Client: This site on the transcription antitermination protein NusB, from Actinomycetota, sets acidic side chains beside a nonpolar, partly aromatic patch. How does a minibinder cover the patch while accommodating the charges?

The target is: MHRAGLIPAGGAAASVTSVPGFGTRREAREDALAVLYEAEIAGGSSQEALGRRAVPPSDYAVEIALGVDADRERLDGLLRSHLVGWRLERLAVVDRALARMAAWELAHRDDVPTGVVLSEAVALATQYCGGDSPRFLNGVLRAVADEVRGIT

The starting binder is: MSITLDELKERLQNRFVNANFALRDLYKHGAPEKFKKKMKKVVKAYRKAQKALADVDSIEDISEEDRELLRKVPEIVGDPELARLIEEALSR

Modelled complex:
């Protein structure tokens, strides 16, 4: 397990769709987060990070990752206006990537309810970020949602 | 050449994130349970290291208990480079 490559699952154990979150928009959000994170660490684009993958993620993951890059300035502006006492550039890379993805969904996917975007962002922050990130990101993203979608 | 606290936090964050994505891949591909259990231990070890540093503003403020915890993490995860980084940081 020390090697960079993981031992692949046996072919007979490929029933991934029975696990919650796989083959769904939750899976797509995790894939997009991985792409956005990799792009930022490498100092490149999501397109470049997607190109390094042997198996492309779902269409929704691609849409998120490319959409965040395409709308980067607007999304960062929304986030900065609601980051009380913090600079966007000082967030951990994964926190920033997650915030951008959720802000993108709030701004571009009116078919995804606000509560779903926020609850999914909190779940991902709990899994991938540390400390108080879930509470912090929930507060920031609630404020972004109120701005973009109106107070509900 | 010494690593700063912020650099150590960043290096731990990157490892934690990568371990979490690796664990997800194991579940996605139906890997044997022993590999999933091992990766869960790795993820938990990195999480503990993050918690040990979460409220710390300087290396000097890390308690001896948390220093011991930090030194054990590389053994659990099997990462000698992380061991070197942690000892470099804690030697201040």
């Amino acid at each position: 397990m020390h090697r960079a490559g993981l031992i692949p699952a046996g072919g007979a154990a490929a029933s991934v769709t029975s696990v919650p979150g796989f083959g769904t928009r939750r899976e797509a959000r995790e894939d997009a987060l991985a792409v956005l994170y990799e792009a930022e660490i490498a100092g490149g684009s999501s397109q470049e990070a997607l190109g390094r993958r042997a198996v492309p993620p779902s269409d929704y993951a691609v849409e998120i990752a490319l959409g965040v890059d395409a709308d980067r300035e607007r999304l960062d502006g929304l986030l900065r206006s609601h980051l009380v006492g913090w600079r966007l550039e000082r967030l951990a890379v994964v926190d920033r990537a997650l915030a951008r993805m959720a802000a993108w969904e709030l701004a571009h996917r009116d078919d995804v309810p606000t509560g779903v975007v926020l609850s999914e962002a909190v779940a991902l922050a709990t899994q991938y970020c540390g400390g108080d990130s879930p509470r912090f990101l929930n507060g920031v993203l609630r404020a972004v949602a109120d701005e973009v979608r109106g107070i509900t | 050449m010494s690593i700063t606290l912020d650099e150590l936090k960043e290096r731990l964050q990157n490892r934690f994130v990568n371990a979490n994505f690796a664990l997800r891949d194991l579940y996605k591909h139906g890997a044997p349970e022993k590999f999933k259990k091992k990766m869960k231990k790795v993820v938990k070890a990195y999480r503990k290291a993050q918690k040990a540093l979460a409220d710390v503003d300087s290396i000097e403020d890390i308690s001896e208990e948390d220093r011991e915890l930090l030194r054990k993490v590389p053994e659990i995860v099997g990462d000698p480079e992380l061991a070197r980084l942690i000892e470099e940081a804690l030697s201040r």

Consultant: It mostly uses its first helix. Binder Val17 and Phe21 lie on the patch, while binder Arg24 pairs with target Glu27, Glu30 and Asp31. All structures and outcomes here are computed rather than measured, with each change judged by its predicted interface. Replacements are always in the binder, and each variant builds on the best design so far, the template.

Client: What about Asn18His with Phe21Arg? Asn18 grazes target Tyr37, and Phe21 rests against target Leu33, Ala34 and Tyr128.

Consultant: That variant scores far below the template, with no reliable placement on NusB. Burying a charge in the nonpolar patch is a likely cause, though the two replacements aren't separated.

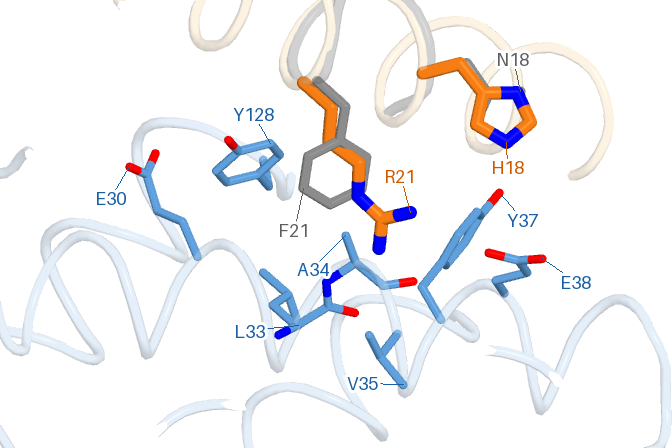
Phe21Arg and Asn18His overlaid on the earlier pose near target Leu33, Ala34, Tyr37 and Tyr128, with old side chains gray, new ones orange and target residues blue. The close-ups each come from a single predicted structure, whose polar contacts are dashed; the text follows the consensus of the predictions, so the two can differ.

Client: And Ser58Glu, in a loop with no lasting target contact?

Consultant: It outperforms the template in silico and is carried forward. The glutamate makes no steady contact either, and binder Lys28 stops leaning on target Phe22, so the contacts don't explain the gain.

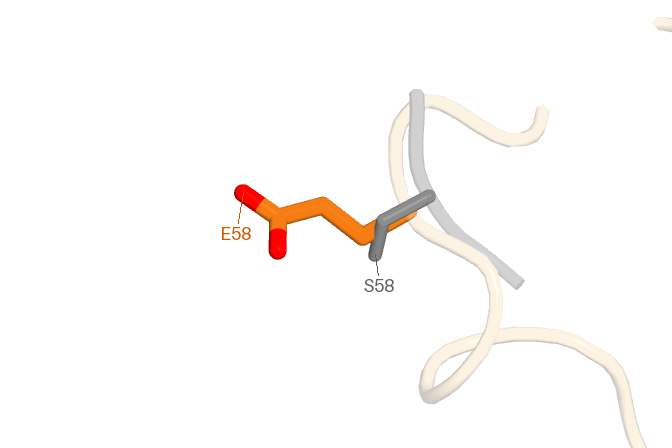
Ser58Glu, with no target residue close enough to draw.

Client: Binder Lys28, on the first helix, now forms a salt bridge with target Asp31. What does Lys28Ile do?

Consultant: It scores below the template. Isoleucine finds no stable partner, so losing the charge pair probably accounts for the drop.

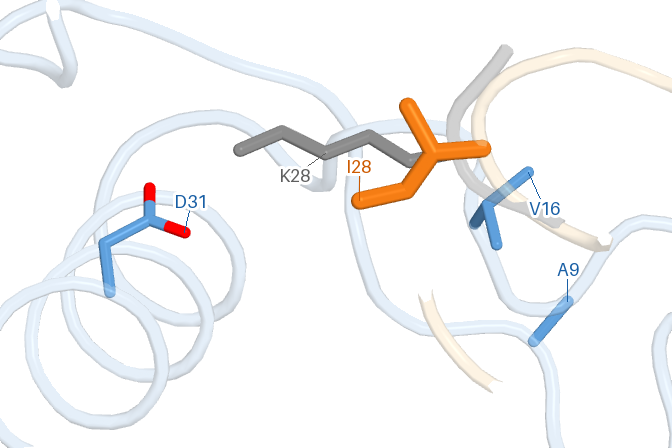
Lys28Ile with target Ala9, Val16 and Asp31.

Client: How about Asp25Glu in the first helix and Leu85Glu in the fourth? Neither original residue steadily touches NusB.

Consultant: The variant scores about level, and the template stays. Glu25 comes near the like charge of target Asp31, with no evident net cost, while Glu85 stays off the interface.

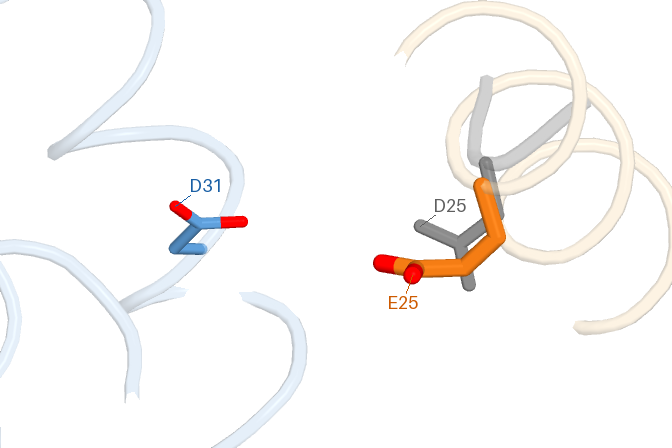
Asp25Glu beside target Asp31.

Client: Take Asn14Tyr, Phe16Asp, Asn20Met and Lys28Tyr together. Asn14 hydrogen-bonds to target Tyr37, Phe16 and Asn20 touch target Tyr128, and Lys28 pairs with target Asp31.

Consultant: This underperforms badly in silico, and no convincing complex emerges. Several contacts are altered at once, so no single replacement can be blamed.

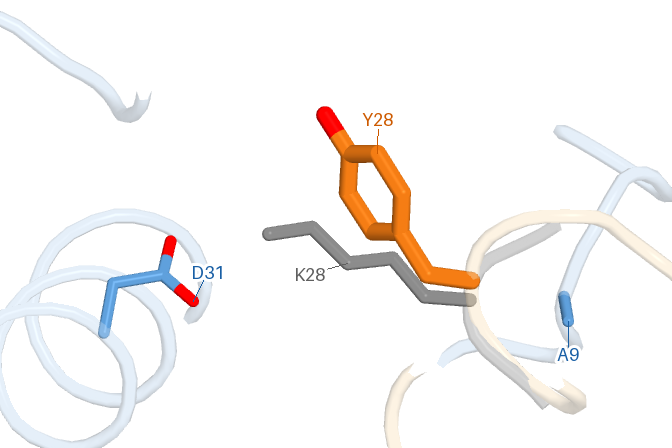
Lys28Tyr overlaid on the earlier pose, near target Ala9 and Asp31.

Client: What of Asn18Leu, Phe21Leu, Lys28Arg and Lys36Ile? The first three positions meet NusB's Tyr37, nonpolar patch and Asp31, respectively; Lys36, in the second helix, has no steady partner.

Consultant: The result is far below the template, without a dependable pose. Leucine may fill the patch less well than the phenylalanine ring, but that change isn't isolated.

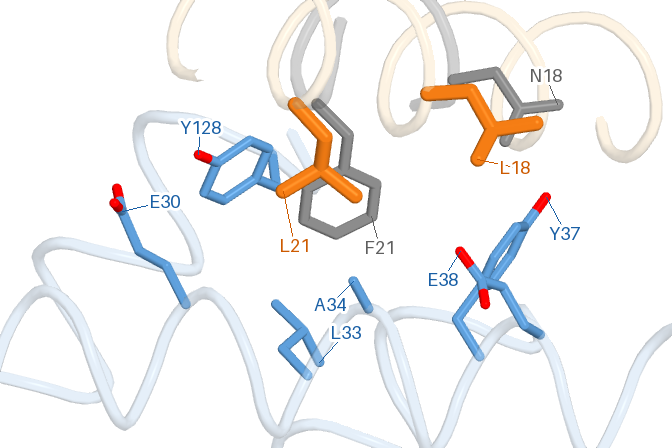
Phe21Leu and Asn18Leu with target Leu33, Ala34, Tyr37 and Tyr128.

Client: And Lys28Tyr alone, at the salt bridge to target Asp31?

Consultant: It also scores far below, and the binder's placement becomes uncertain. This replacement is damaging by itself, which suggests that a bulky neutral ring is a poor substitute for a positive charge here.

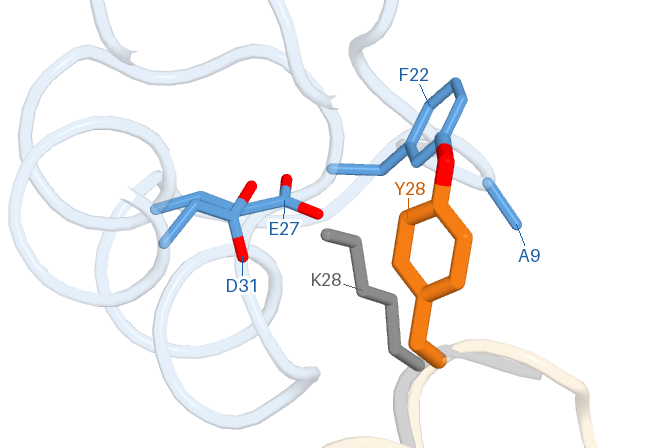
Lys28Tyr with target Phe22, Glu27 and Asp31.

Client: What about Gln13Lys with Asn20Met? In the template's first helix, Gln13 touches target Val94 and Asn20 touches target Tyr128.

Consultant: The pair scores above the template, and both are kept. Lys13 forms a salt bridge with target Asp95, lies against target Ala92 and Cys129, and hydrogen-bonds to that cysteine's backbone. Met20 covers target Gln127 and Tyr128, and binder Asn18 gains a hydrogen bond to target Tyr37. The new charge pair, the broader packing or both could be responsible.

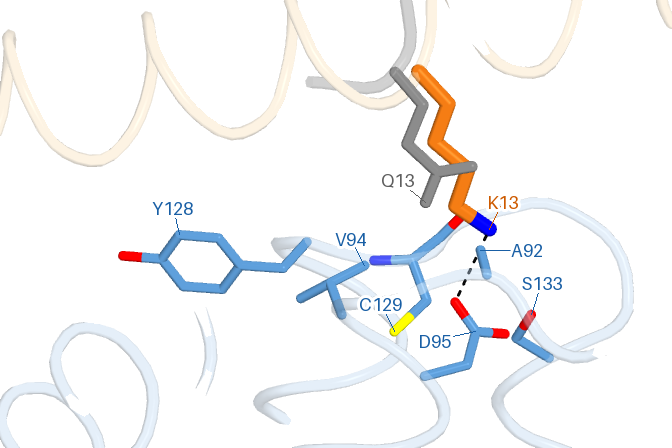
Gln13Lys with target Ala92, Val94, Asp95 and Cys129.

Client: Consider Lys13Phe, Phe16Glu, Asn18Glu and Phe21Met. The old residues meet NusB's Asp95, Tyr128, Tyr37 and nonpolar patch, in that order.

Consultant: In silico it underperforms by a wide margin, with no trustworthy pose. Removing a salt bridge and the central ring while adding acids near an acidic surface could all contribute.

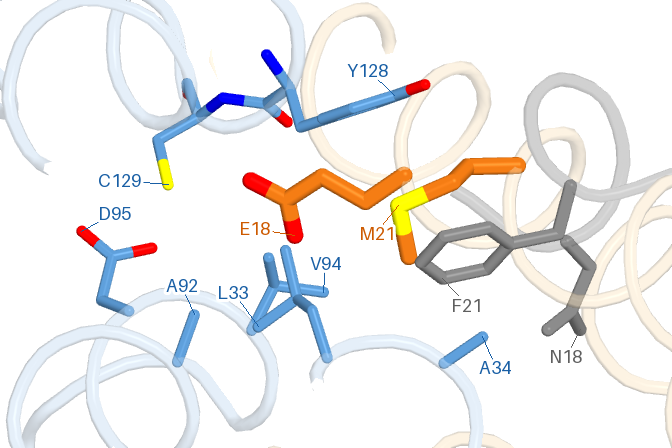
Phe21Met and Asn18Glu with target Leu33, Ala34, Val94 and Tyr128.

Client: What happens with Asn18Pro, where the asparagine hydrogen-bonds to target Tyr37?

Consultant: It roughly ties with the template and isn't adopted. Proline sits against that tyrosine instead, and binder Asn14 loses its backbone hydrogen bond to it. The packing may offset the lost polar contacts.

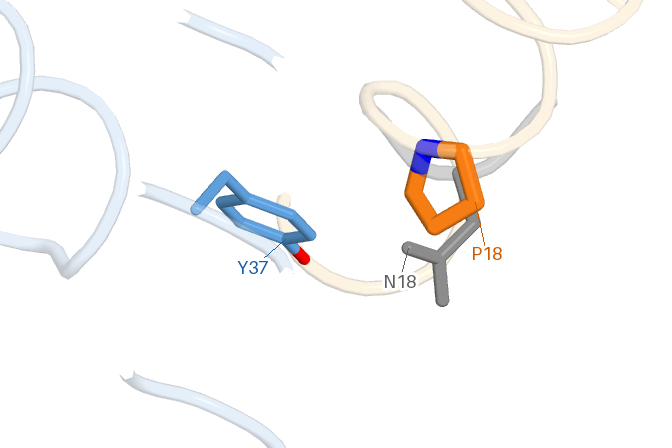
Asn18Pro beside target Tyr37.

Client: And Ser91Ala, in the fourth helix, off the interface?

Consultant: It scores about the same, so the template is unchanged. Alanine makes no lasting contact either.

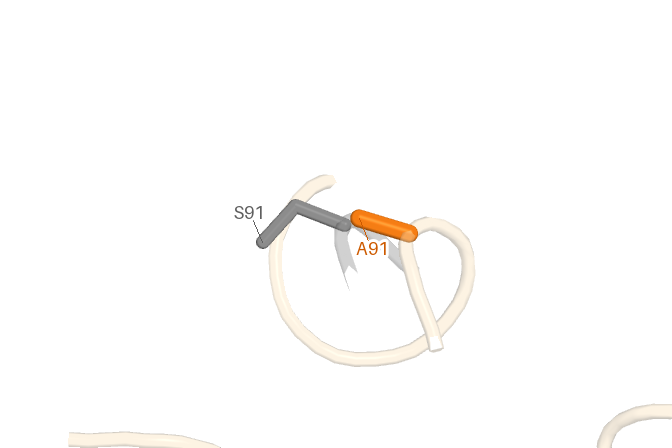
Ser91Ala, with no target residue within drawing range.

Client: Suppose Phe16Ala, Asn18Pro, Asp25Glu and Lys28Arg come together. Phe16 touches target Tyr128, Asn18 bonds to target Tyr37, Asp25 has no steady partner, and Lys28 pairs with target Asp31.

Consultant: This variant outperforms the template in silico and takes its place. Arg28 keeps the salt bridge and adds a hydrogen bond to the backbone of target Pro56. Glu25 pairs with target Arg53, despite lying near target Asp31. Pro18 rests on target Tyr37, binder Asn14 again loses its bond there, and Ala16 leaves the interface. Since Asn18Pro and Asp25Glu appear in variants that tie, the gain may come from arginine's extra hydrogen bonding, the alanine or the combination.

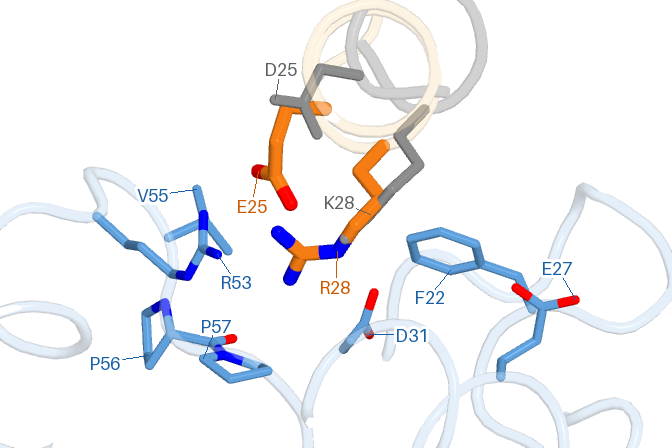
Lys28Arg and Asp25Glu with target Asp31, Arg53 and Pro56.

Client: How do Lys13Gln and Arg47Lys fare? Lys13 engages target Ala92, Asp95 and Cys129, while Arg47, on the second helix, bonds to the backbone of target Gln127.

Consultant: They score below the template. Lys47 preserves the backbone bond, whereas Gln13 touches target Val94 and offers target Asp95 only a neutral hydrogen bond. Binder Arg28 also loses its bond to target Pro56. The missing salt bridge is a plausible cause, though not an isolated one.

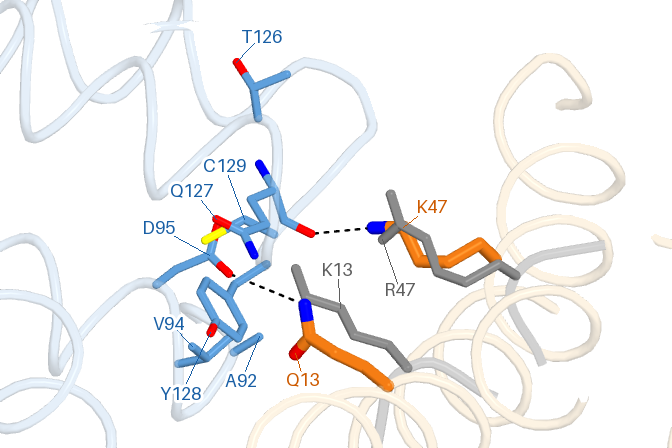
Lys13Gln and Arg47Lys with target Val94, Asp95, Gln127 and Cys129.

Client: What about Lys13Asn, Pro18Gly, Met20Ala and Arg47Tyr? Their present partners on NusB include Asp95, Tyr37, Tyr128 and Gln127, respectively.

Consultant: That set scores far below the template and yields no credible complex. The shorter side chains probably give up charge pairing and packing, and glycine may loosen the helix.

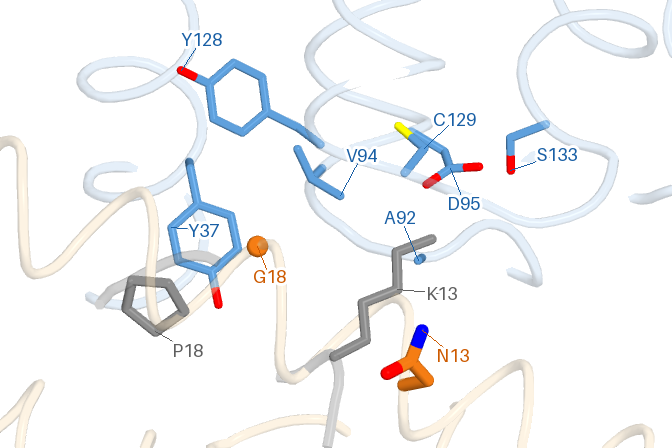
Lys13Asn and Pro18Gly with target Tyr37, Asp95 and Cys129.

Client: And Val17Ile, Met20Val, Arg28Phe and Arg47Met? Val17 sits on target Tyr37 and Val94, Met20 on target Gln127 and Tyr128, and the arginines bond to target Asp31, Pro56 and Gln127.

Consultant: It underperforms heavily in silico, leaving the pose unresolved. A neutral ring at binder position 28 recalls Lys28Tyr, although the other replacements may also hurt.

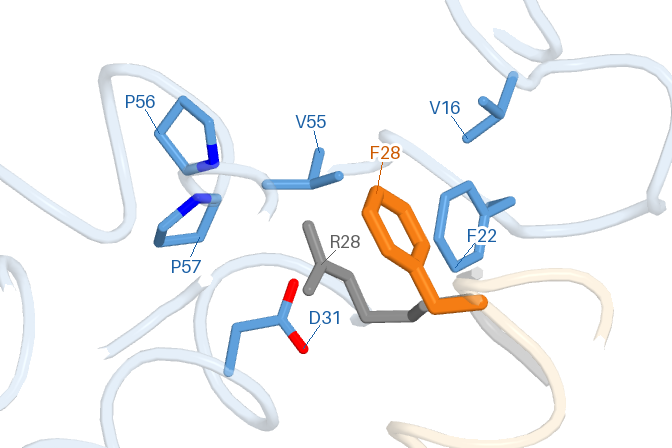
Arg28Phe overlaid on the earlier pose, near target Phe22, Asp31 and Pro56.

Client: What about Arg11Ile, Val17Ile, Glu33Lys and Asp66Glu, spread over the first three helices? Only Val17 has steady contacts, with target Tyr37 and Val94.

Consultant: The variant scores far below the template. Ile17 keeps both contacts and also reaches target Tyr128, while the others remain off the interface. The contacts don't explain the drop; crowding at position 17 or effects on the binder's fold are possible.

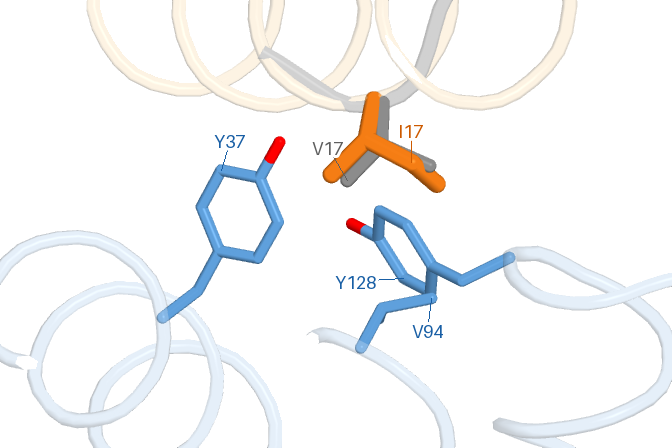
Val17Ile with target Tyr37, Val94 and Tyr128.

Client: Which design comes out best overall?

Consultant: The one carrying Gln13Lys, Phe16Ala, Asn18Pro, Asn20Met, Asp25Glu, Lys28Arg and Ser58Glu. It scores far above the start, and its interface is predicted with confidence.

Its sequence is: MSITLDELKERLKNRAVPAMFALRELYRHGAPEKFKKKMKKVVKAYRKAQKALADVDEIEDISEEDRELLRKVPEIVGDPELARLIEEALSR

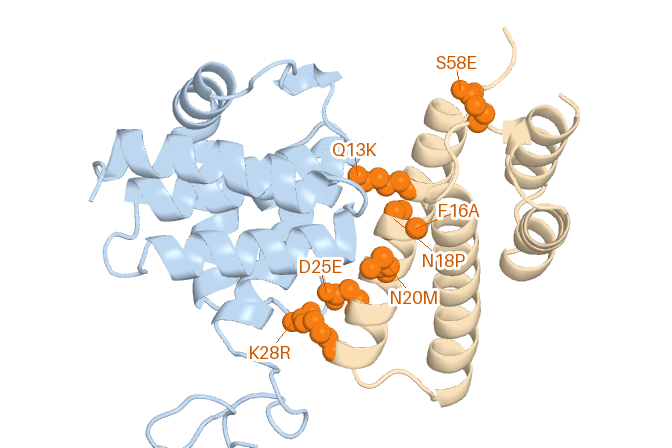
The whole final complex, with the target pale blue, the binder pale orange and side chains that differ from the start as orange spheres.

Client: So what does this target want from a binder?

Consultant: The predictions favor a helix with a nonpolar center and positive charges on either side. In the center, binder Val17, Pro18, Met20 and Phe21 together cover target Leu33, Ala34, Tyr37, Val94 and Tyr128. Asparagine serves about equally at position 18, and the best design does without a ring at 16.

On one side, binder Lys13 pairs with target Asp95. On the other, binder Arg24 meets target Glu27, Glu30 and Asp31, though no variant tests it, and lysine or arginine at binder position 28 also pairs with that aspartate. Around the edge, binder Glu25, His29 and Arg47 meet target Arg53, Val55 and the Gln127 backbone, respectively.

The clearest thing to avoid is a neutral, hydrophobic or aromatic side chain at position 28. Less firmly, because those replacements come in groups, the predictions also disfavor removing the charge at 13, replacing the ring at 21 or enlarging the valine at 17.